The binder covers a loop and parts of the flanking helices on a helix-turn-helix transcriptional regulator from Alphaproteobacteria, a surface with several basic side chains and a tyrosine. The binder is an antibody Fv. All structures and binding effects described here are computed; none is measured.

Target sequence: MSLLASQCRAARALLAWSQDDLVGASKVTKSTIANFEAGKRNPYERTLDDLRAAFEAAGVEFIGAGTASPEGGAGVRLKGGA

Starting design: VH: DVQLQESGPSLVKPSQTLSLTCSVTGDPDISDAYSWIRKFPGNRLEYMGYVYGDGDTNYNPSLKSRISITRDTSKNQYYLDLNSVTTEDTATYYCANLQKGYWGQGTLVTVSA VL: DIVLTQSPATLSVTPGNSVSLSCRASQSIKSYLHWYQQKSHESPRLLIKAASTLMSGIPSRFSGSGSGTDFTLSINSVETEDFGMYFCQQSHDPPFTFGGGTKLEIK

A model of the two together, with the target as the first chain:
């Protein structure tokens, strides 16, 4: 499963995590996380999956474009399925 | 369409530095990694390393003391330097974007006295 | 380093028949396994990404399956243009590694 930079920033915000907190949870380096979130780097899929797994283990649910999440907590999403 | 092309010498003497250039055209994604891979006689492929446009690299540990991969993002060029070559470094060298599956045509480099 | 072992080393087939090529990893690589075709004097061509995703422009007679340590590339009804070398490659952990290849040749 892929992960967008914006989803990574949003998931951190939901958990009130710094990038350092994500480093600790995912074991992905801070330089990788910072450059990914800034749009400067497209990490390999294994790296994206490690980040996503850390968020999911912490209770974040990722919602696919155009899909529903009727059982989830409060959240926000862009219109139009970006 | 993204195209990759390797350039550099076809013959290098032992102990010298092998230097190759990968030129990327056709609107490449500058946030992707670009890799160098070599194919030895006998069809064995070896990943050498990659570089991102931000300068971050990963090198195969087997080459770490001898390899340097750099870039010039304004030119969409990626460079391989391999120091202290021996005849065992004779191979066809490819640059590639492994994330998208784009490969150059390859360039044969022979290391011979 | 993660070792990828391809078998058989050579596979002879009559056009029209179907074949399967094996790639086995020395440890789990989940689905981070990719298949390439390389014909003489050409660069590798990515056929299958992430074990089973067929790349745009690749004929539907190619398919990939497997996860963990055992992976298969299948070619239904082999055509003459399919003869050449096939390599698997893992992207689970650097250094990325390639299998030794399977040569597909006419019987």
């Amino acid at each position: 499963m892929s992960l967008l930079a914006s989803q990574c920033r949003a998931a951190r915000a939901l958990l009130a995590w710094s990038q350092d907190d994500l480093v600790g949870a995912s074991k992905v380096t801070k330089s990788t996380i910072a450059n990914f979130e800034a749009g400067k780097r497209n990490p390999y899929e294994r790296t994206l999956d490690d980040l996503r797994a850390a968020f999911e283990a912490a209770g974040v649910e990722f919602i696919g474009a155009g899909t529903a999440s009727p059982e989830g907590g409060a959240g926000v999403r862009l219109k139009g399925g970006a | 369409d993204v195209q990759l092309q390797e350039s550099g010498p076809s013959l290098v003497k032992p102990s010298q530095t092998l230097s190759l250039t990968c030129s990327v055209t056709g609107d490449p994604d500058i946030s992707d990694a670009y890799s160098w891979i070599r194919k030895f006689p006998g069809n064995r492929l070896e990943y050498m390393g990659y570089v991102y446009g931000d300068g971050d690299t990963n090198y195969n540990p087997s080459l770490k003391s001898r390899i340097s991969i750099t870039r010039d993002t304004s030119k969409n060029q990626y460079y391989l330097d391999l120091n202290s070559v021996t005849t065992e470094d004779t191979a066809t060298y490819y640059c590639a974007n492994l994330q998208k599956g784009y490969w150059g045509q390859g360039t044969l480099v022979t290391v011979s006295a | 380093d993660i070792v990828l072992t391809q078998s058989p080393a050579t596979l002879s087939v009559t056009p029209g028949n179907s074949v399967s090529l094996s790639c086995r990893a020395s440890q789990s690589i989940k689905s981070y396994l990719h298949w390439y075709q390389q014909k003489s004097h050409e660069s590798p061509r990515l056929l299958i990404k992430a074990a089973s995703t067929l790349m745009s422009g690749i004929p539907s007679r190619f398919s990939g399956s497997g996860s963990g340590t055992d992976f298969t590339l299948s070619i239904n009804s082999v055509e003459t243009e399919d003869f050449g070398m096939y390599f698997c490659q893992q992207s689970h952990d650097p250094p990325f590694t390639f299998g030794g290849g399977t040569k597909l040749e006419i019987k």

Numbering is sequential along each chain. Binder residues are marked heavy or light, and unmarked residues belong to the target. Each step mutates the template, the best design so far, and is compared with it.

Modelling heavy I30T suggests essentially unchanged binding. Neither isoleucine nor the smaller, polar threonine holds a lasting contact with the target from this CDR-H1 position. The starting design remains the template.

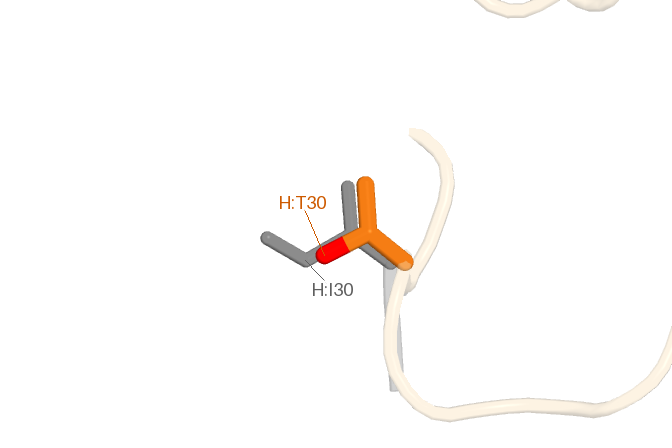
Heavy I30T, with the old side chain gray and the new one orange; target residues, blue in the close-ups, are too distant to appear here. Only one of the repeated predictions is pictured each time, with dashes for its possible hydrogen bonds; the discussion ignores those that don't recur across predictions.

Next is heavy Y52F, which enhances predicted binding. In CDR-H2, the tyrosine lies against R41, N42 and Y44 and hydrogen bonds to the N42 backbone. Phenylalanine gives up that bond and rests on R41, P43 and Y44. Burying a hydroxyl means stripping away its water, so a plain ring may suit this spot better. Heavy F52 enters the template.

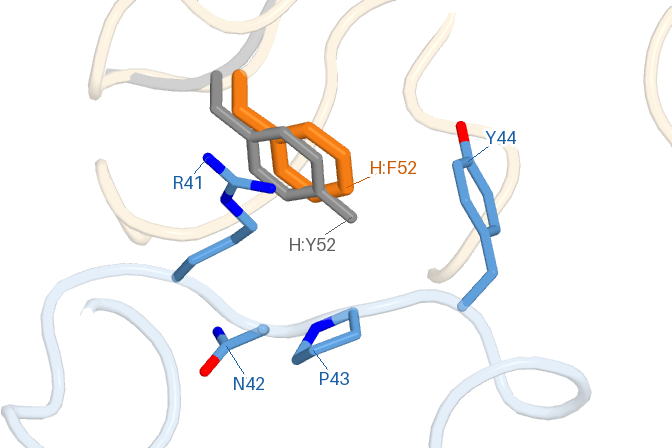
Heavy Y52F beside target R41, N42, P43 and Y44.

Heavy S31I + light H92D is predicted to leave binding about the same. In CDR-H1, isoleucine trades serine's hydrogen bond to the G39 backbone for packing against K40, and heavy D29 loses its bond to N42. In CDR-L3, the new aspartate forms a salt bridge with R46, but light D93 loses its own, and light K30 brings a positive charge near that arginine. The gains and losses may cancel. Neither mutation is kept.

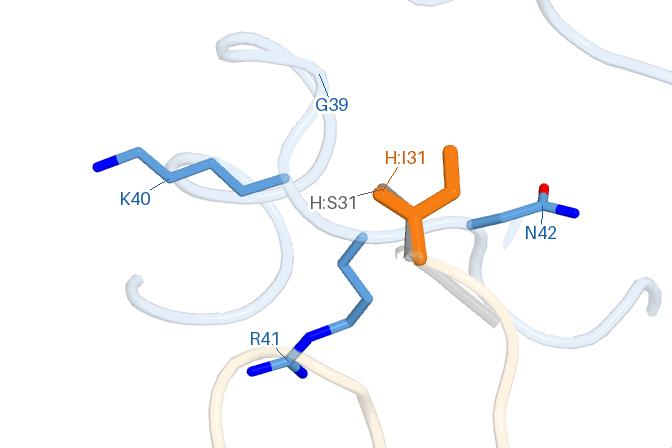
Heavy S31I with target G39, K40, R41 and N42.

For heavy A33W + heavy D56I, the computed consequence is a large loss of binding. Tryptophan in CDR-H1 touches Y44 as alanine does, but heavy F52 loses that ring and heavy S31 loses its bond to G39, which suggests crowding. Isoleucine in CDR-H2 still meets R41 but cannot pair with its charge. New contacts from heavy Q99 to E45 and light P94 to Y44 do not compensate. Either mutation could be responsible, and both are dropped.

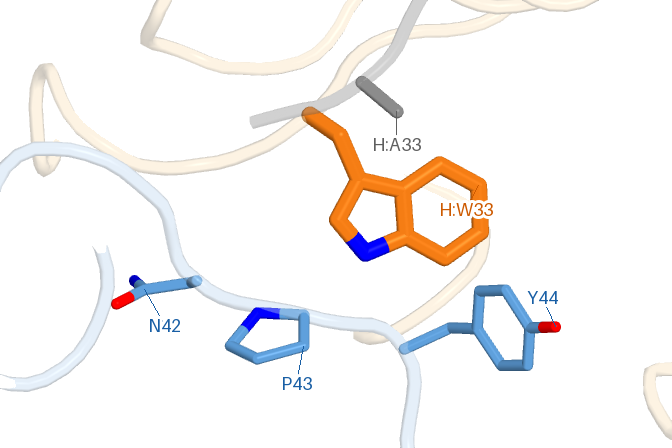
Heavy A33W next to target N42, P43 and Y44.

The heavy F52L + light F96T change seems to hurt badly in the model. Both template phenylalanines lie against Y44, and the variant cannot be placed reliably on the target, so its contacts are unknown. Smaller side chains plausibly leave Y44 poorly enclosed. The template keeps both rings.

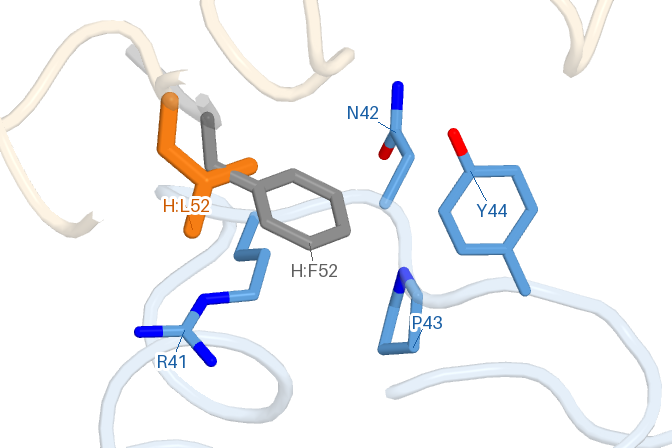
Heavy F52L, laid onto the earlier design's pose, with target R41, N42, P43 and Y44.

Light F96Y leaves the Fv an about equally good binder, by prediction. The CDR-L3 ring stays against Y44 and apparently has room for a hydroxyl, although light Y32 slips off E45. The mutation is not adopted.

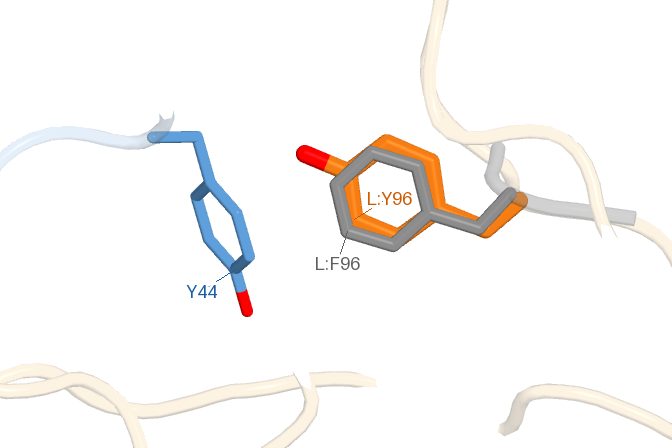
Light F96Y and target Y44.

Modelling heavy S31E suggests little change in binding. Like isoleucine earlier, glutamate reaches K40, while the bond to G39 and the heavy D29 bond to N42 disappear. Its backbone still hydrogen bonds to the N42 backbone, which may explain why such different side chains are tolerated. The template stands.

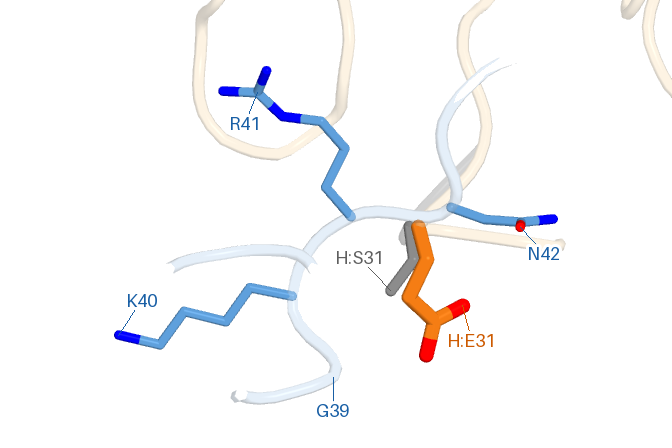
Heavy S31E alongside target G39, K40, R41 and N42.

Here heavy N58D is examined, and predicted binding is essentially unaffected. This CDR-H2 position has no stable target contact as either amide or acid, so the added charge finds no partner despite the basic surface. Asparagine stays.

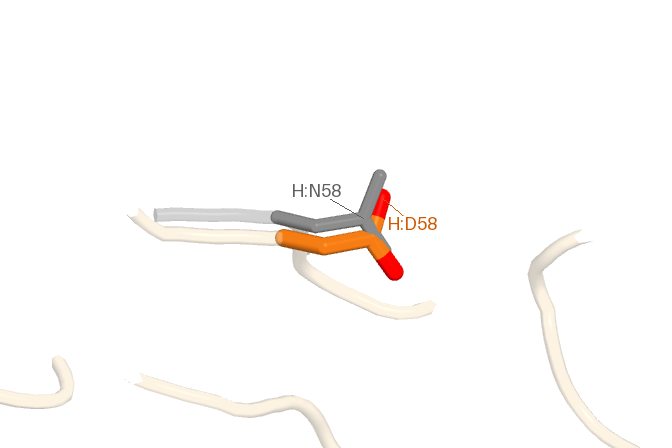
Heavy N58D, with no target residue near enough to draw.

Heavy L98G is predicted to bind much as the template does. Neither residue engages the target persistently from this CDR-H3 position, consistent with the whole side chain being dispensable for the modelled interface. The mutation is not carried forward.

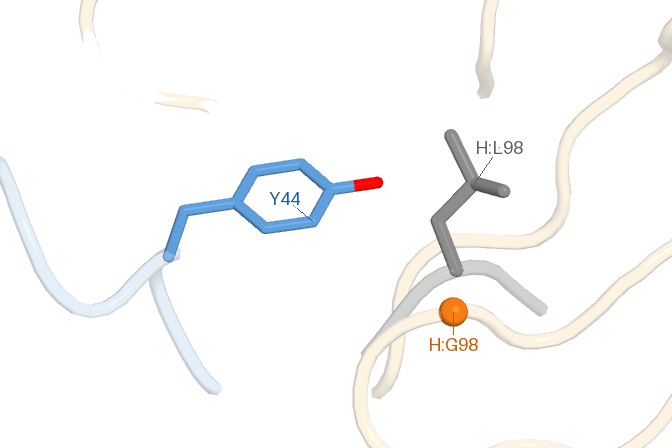
Heavy L98G shown with target Y44.

With heavy S31A + light S91E, the computed result is a gain in binding. Alanine loses the hydrogen bond to G39, adds packing against K40 and keeps the backbone bond to N42. This time heavy D29 also holds on to N42. In CDR-L3, serine only grazes R46, whereas the longer glutamate lies against Y44. Fuller enclosure of that ring may help, but neither mutation is tested alone, so the credit belongs to the pair. Both join the template.

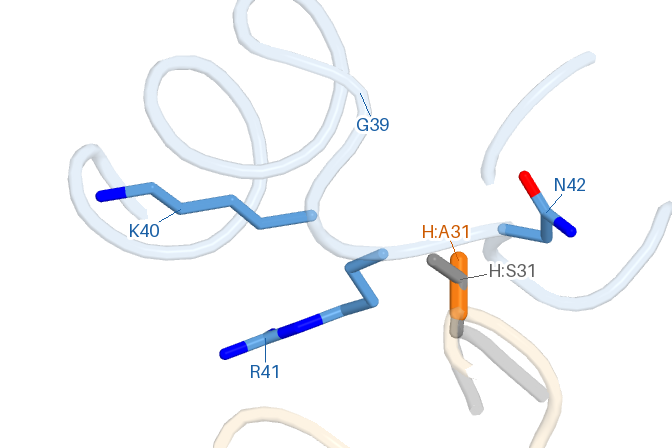
Heavy S31A facing target G39, K40, R41 and N42.

The heavy Q99F + light F96I change appears to hurt predicted binding severely. From CDR-H3, glutamine hydrogen bonds to the backbone of N42 and P43 and leans on Y44. Phenylalanine has no polar group for those bonds and merely brushes P43 and Y44. Light I96 and light E91 both lack the template's contact with Y44. Polar anchoring and packing are lost together, and the pair is discarded.

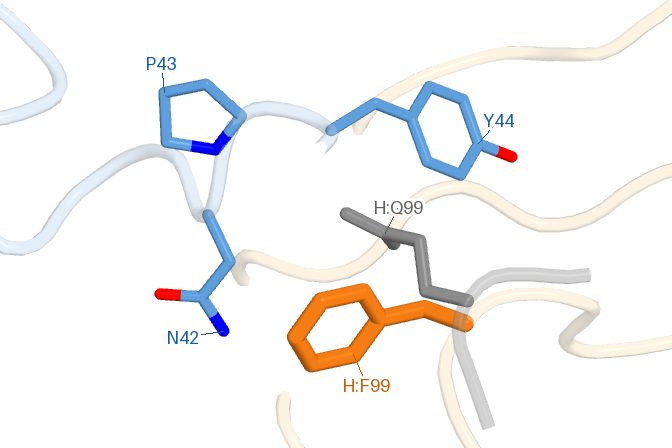
Heavy Q99F near target N42, P43 and Y44.

Light H92Y leaves the modelled affinity about where it is. The backbone hydrogen bond to R46 persists, while histidine's side-chain bond gives way to tyrosine packing against the same arginine, apparently an even trade. The template retains histidine.

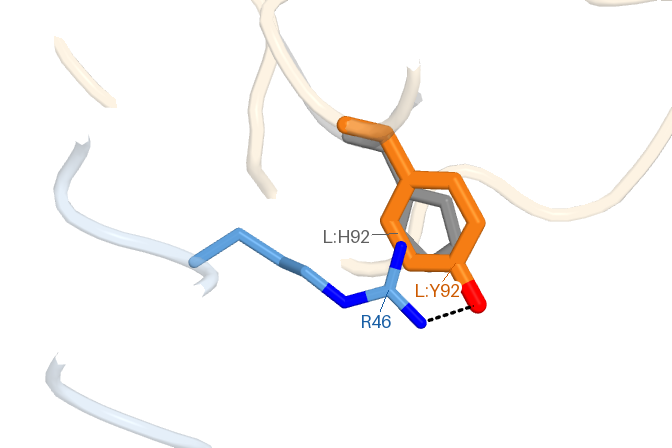
Light H92Y beside target R46.

Modelling heavy D54T suggests poorer binding. In the template, this CDR-H2 aspartate hydrogen bonds to N35 and sits against R41 in a salt bridge. Neutral threonine touches K40 instead, and heavy F52 comes away from P43. The lost charge pairing is a likely cause, and the mutation is dropped.

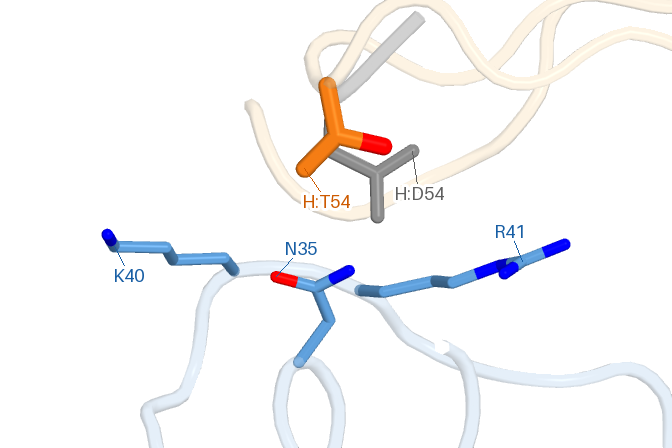
Heavy D54T with target N35, K40 and R41.

This step examines heavy D54Y, which diminishes predicted binding. Tyrosine also exchanges N35 and R41 for K40, while packing lapses between heavy F52 and P43 and between heavy D56 and R41. A small and a large neutral residue both fall short, pointing to the carboxylate more than to size. Aspartate stays.

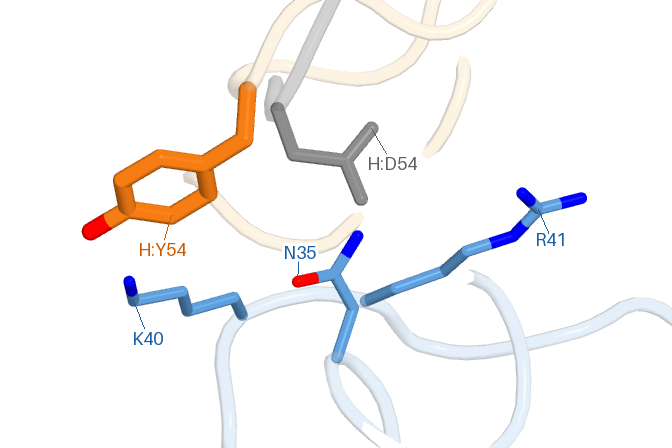
Heavy D54Y among target N35, K40 and R41.

Heavy Y50F is predicted to leave binding about the same. This CDR-H2 ring rests against Y44 with or without its hydroxyl, so the ring itself seems to supply the contact. The template keeps tyrosine.

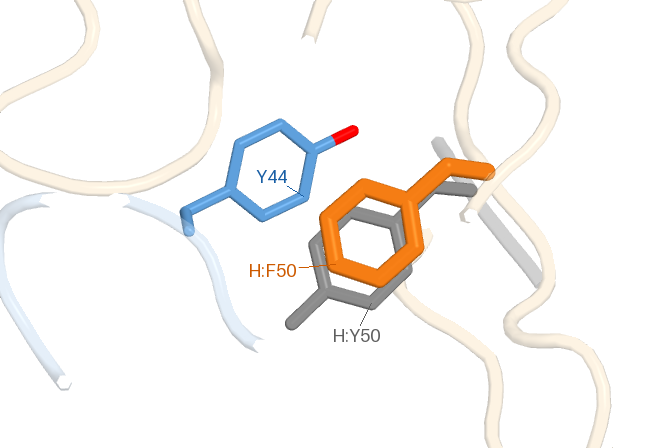
Heavy Y50F with target Y44.

For heavy A31D + heavy D56I, the computed consequence is a large loss of binding. Heavy D31 reproduces alanine's contacts, but isoleucine forfeits the salt bridge to R41, and heavy D54 no longer packs against that arginine. Heavy D56I is the likelier cause, since both variants carrying it fare much worse, though it is never isolated. The template is unchanged.

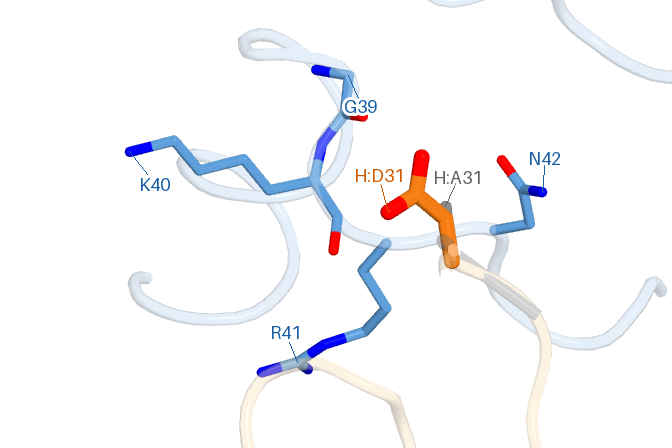
Heavy A31D beside target G39, K40, R41 and N42.

The light Y32W + light F96L change seems to hurt modelled binding greatly. In CDR-L1, tryptophan still covers E45, R46 and D49 but lacks tyrosine's hydrogen bond to D49. Leucine, like isoleucine before it, keeps no lasting hold on Y44. R46 also loses its side-chain bond from light H92 and its salt bridge with light D93, and heavy A31 leaves K40. The blame cannot be divided between the two mutations, and neither is kept.

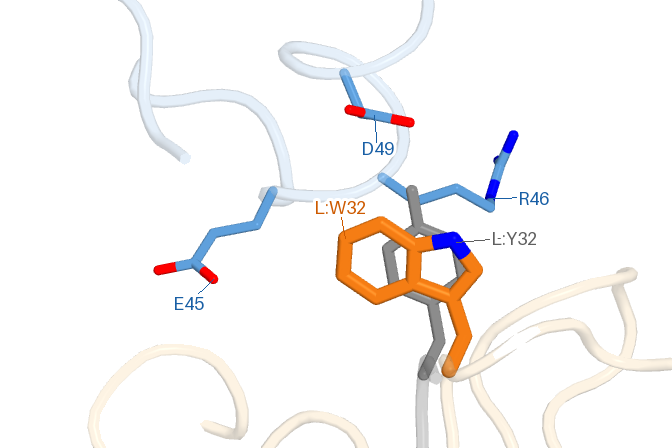
Light Y32W with target E45, R46 and D49.

Heavy D29S + heavy F52E leaves the Fv a much weaker binder, by prediction. Serine preserves the CDR-H1 hydrogen bond to N42. Glutamate gains a salt bridge with R41 but gives up the ring's packing against P43 and Y44, while heavy D54 settles against N35. R41 already has two acidic partners, so a third probably cannot repay the lost packing, although this mutation is not tested alone. The pair is dropped.

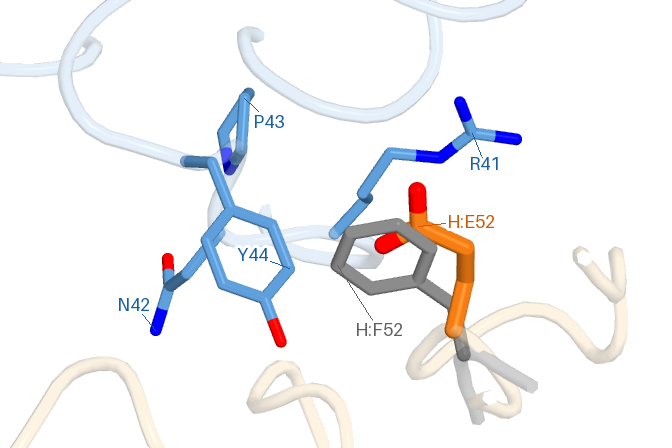
Heavy F52E near target R41, N42, P43 and Y44.

The best design overall is heavy S31A + heavy Y52F + light S91E. It is predicted to bind far better than the starting design, and its interface is modelled with confidence.

Final design: VH: DVQLQESGPSLVKPSQTLSLTCSVTGDPDIADAYSWIRKFPGNRLEYMGYVFGDGDTNYNPSLKSRISITRDTSKNQYYLDLNSVTTEDTATYYCANLQKGYWGQGTLVTVSA VL: DIVLTQSPATLSVTPGNSVSLSCRASQSIKSYLHWYQQKSHESPRLLIKAASTLMSGIPSRFSGSGSGTDFTLSINSVETEDFGMYFCQQEHDPPFTFGGGTKLEIK

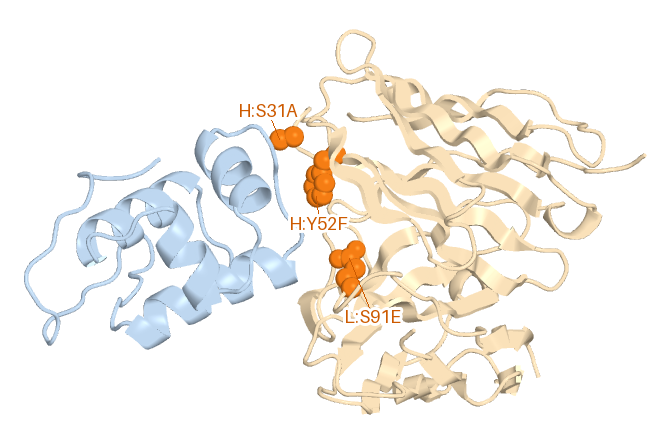
The whole final complex, with the target pale blue, the binder pale orange and the side chains that differ from the start as orange spheres.

The predictions favor a binder that encloses Y44 and pairs acids with the arginines on either side of it. Around Y44 they favor aromatic rings: phenylalanine at heavy 52, and either phenylalanine or tyrosine at heavy 50 and light 96. Light E91 adds to that enclosure and is favored together with heavy A31. R41 is best served by aspartates at heavy 54 and heavy 56, with the cleaner evidence at heavy 54. Heavy Q99 offers an amide to the backbone of N42 and P43, light D93 pairs with R46, and light Y32 hydrogen bonds to D49.

Heavy 31 and light 92, which bond through their backbones, accept varied side chains, and the changes tried at heavy 30, 58 and 98 make little predicted difference. The models argue against neutralizing the acids at R41 and against replacing the rings at heavy 52 or light 96 with non-aromatic side chains. Bulkier rings at heavy 33, heavy 99 and light 32 are also suspect. Apart from heavy 54, these warnings rest on paired mutations, so the cost of each alone is uncertain.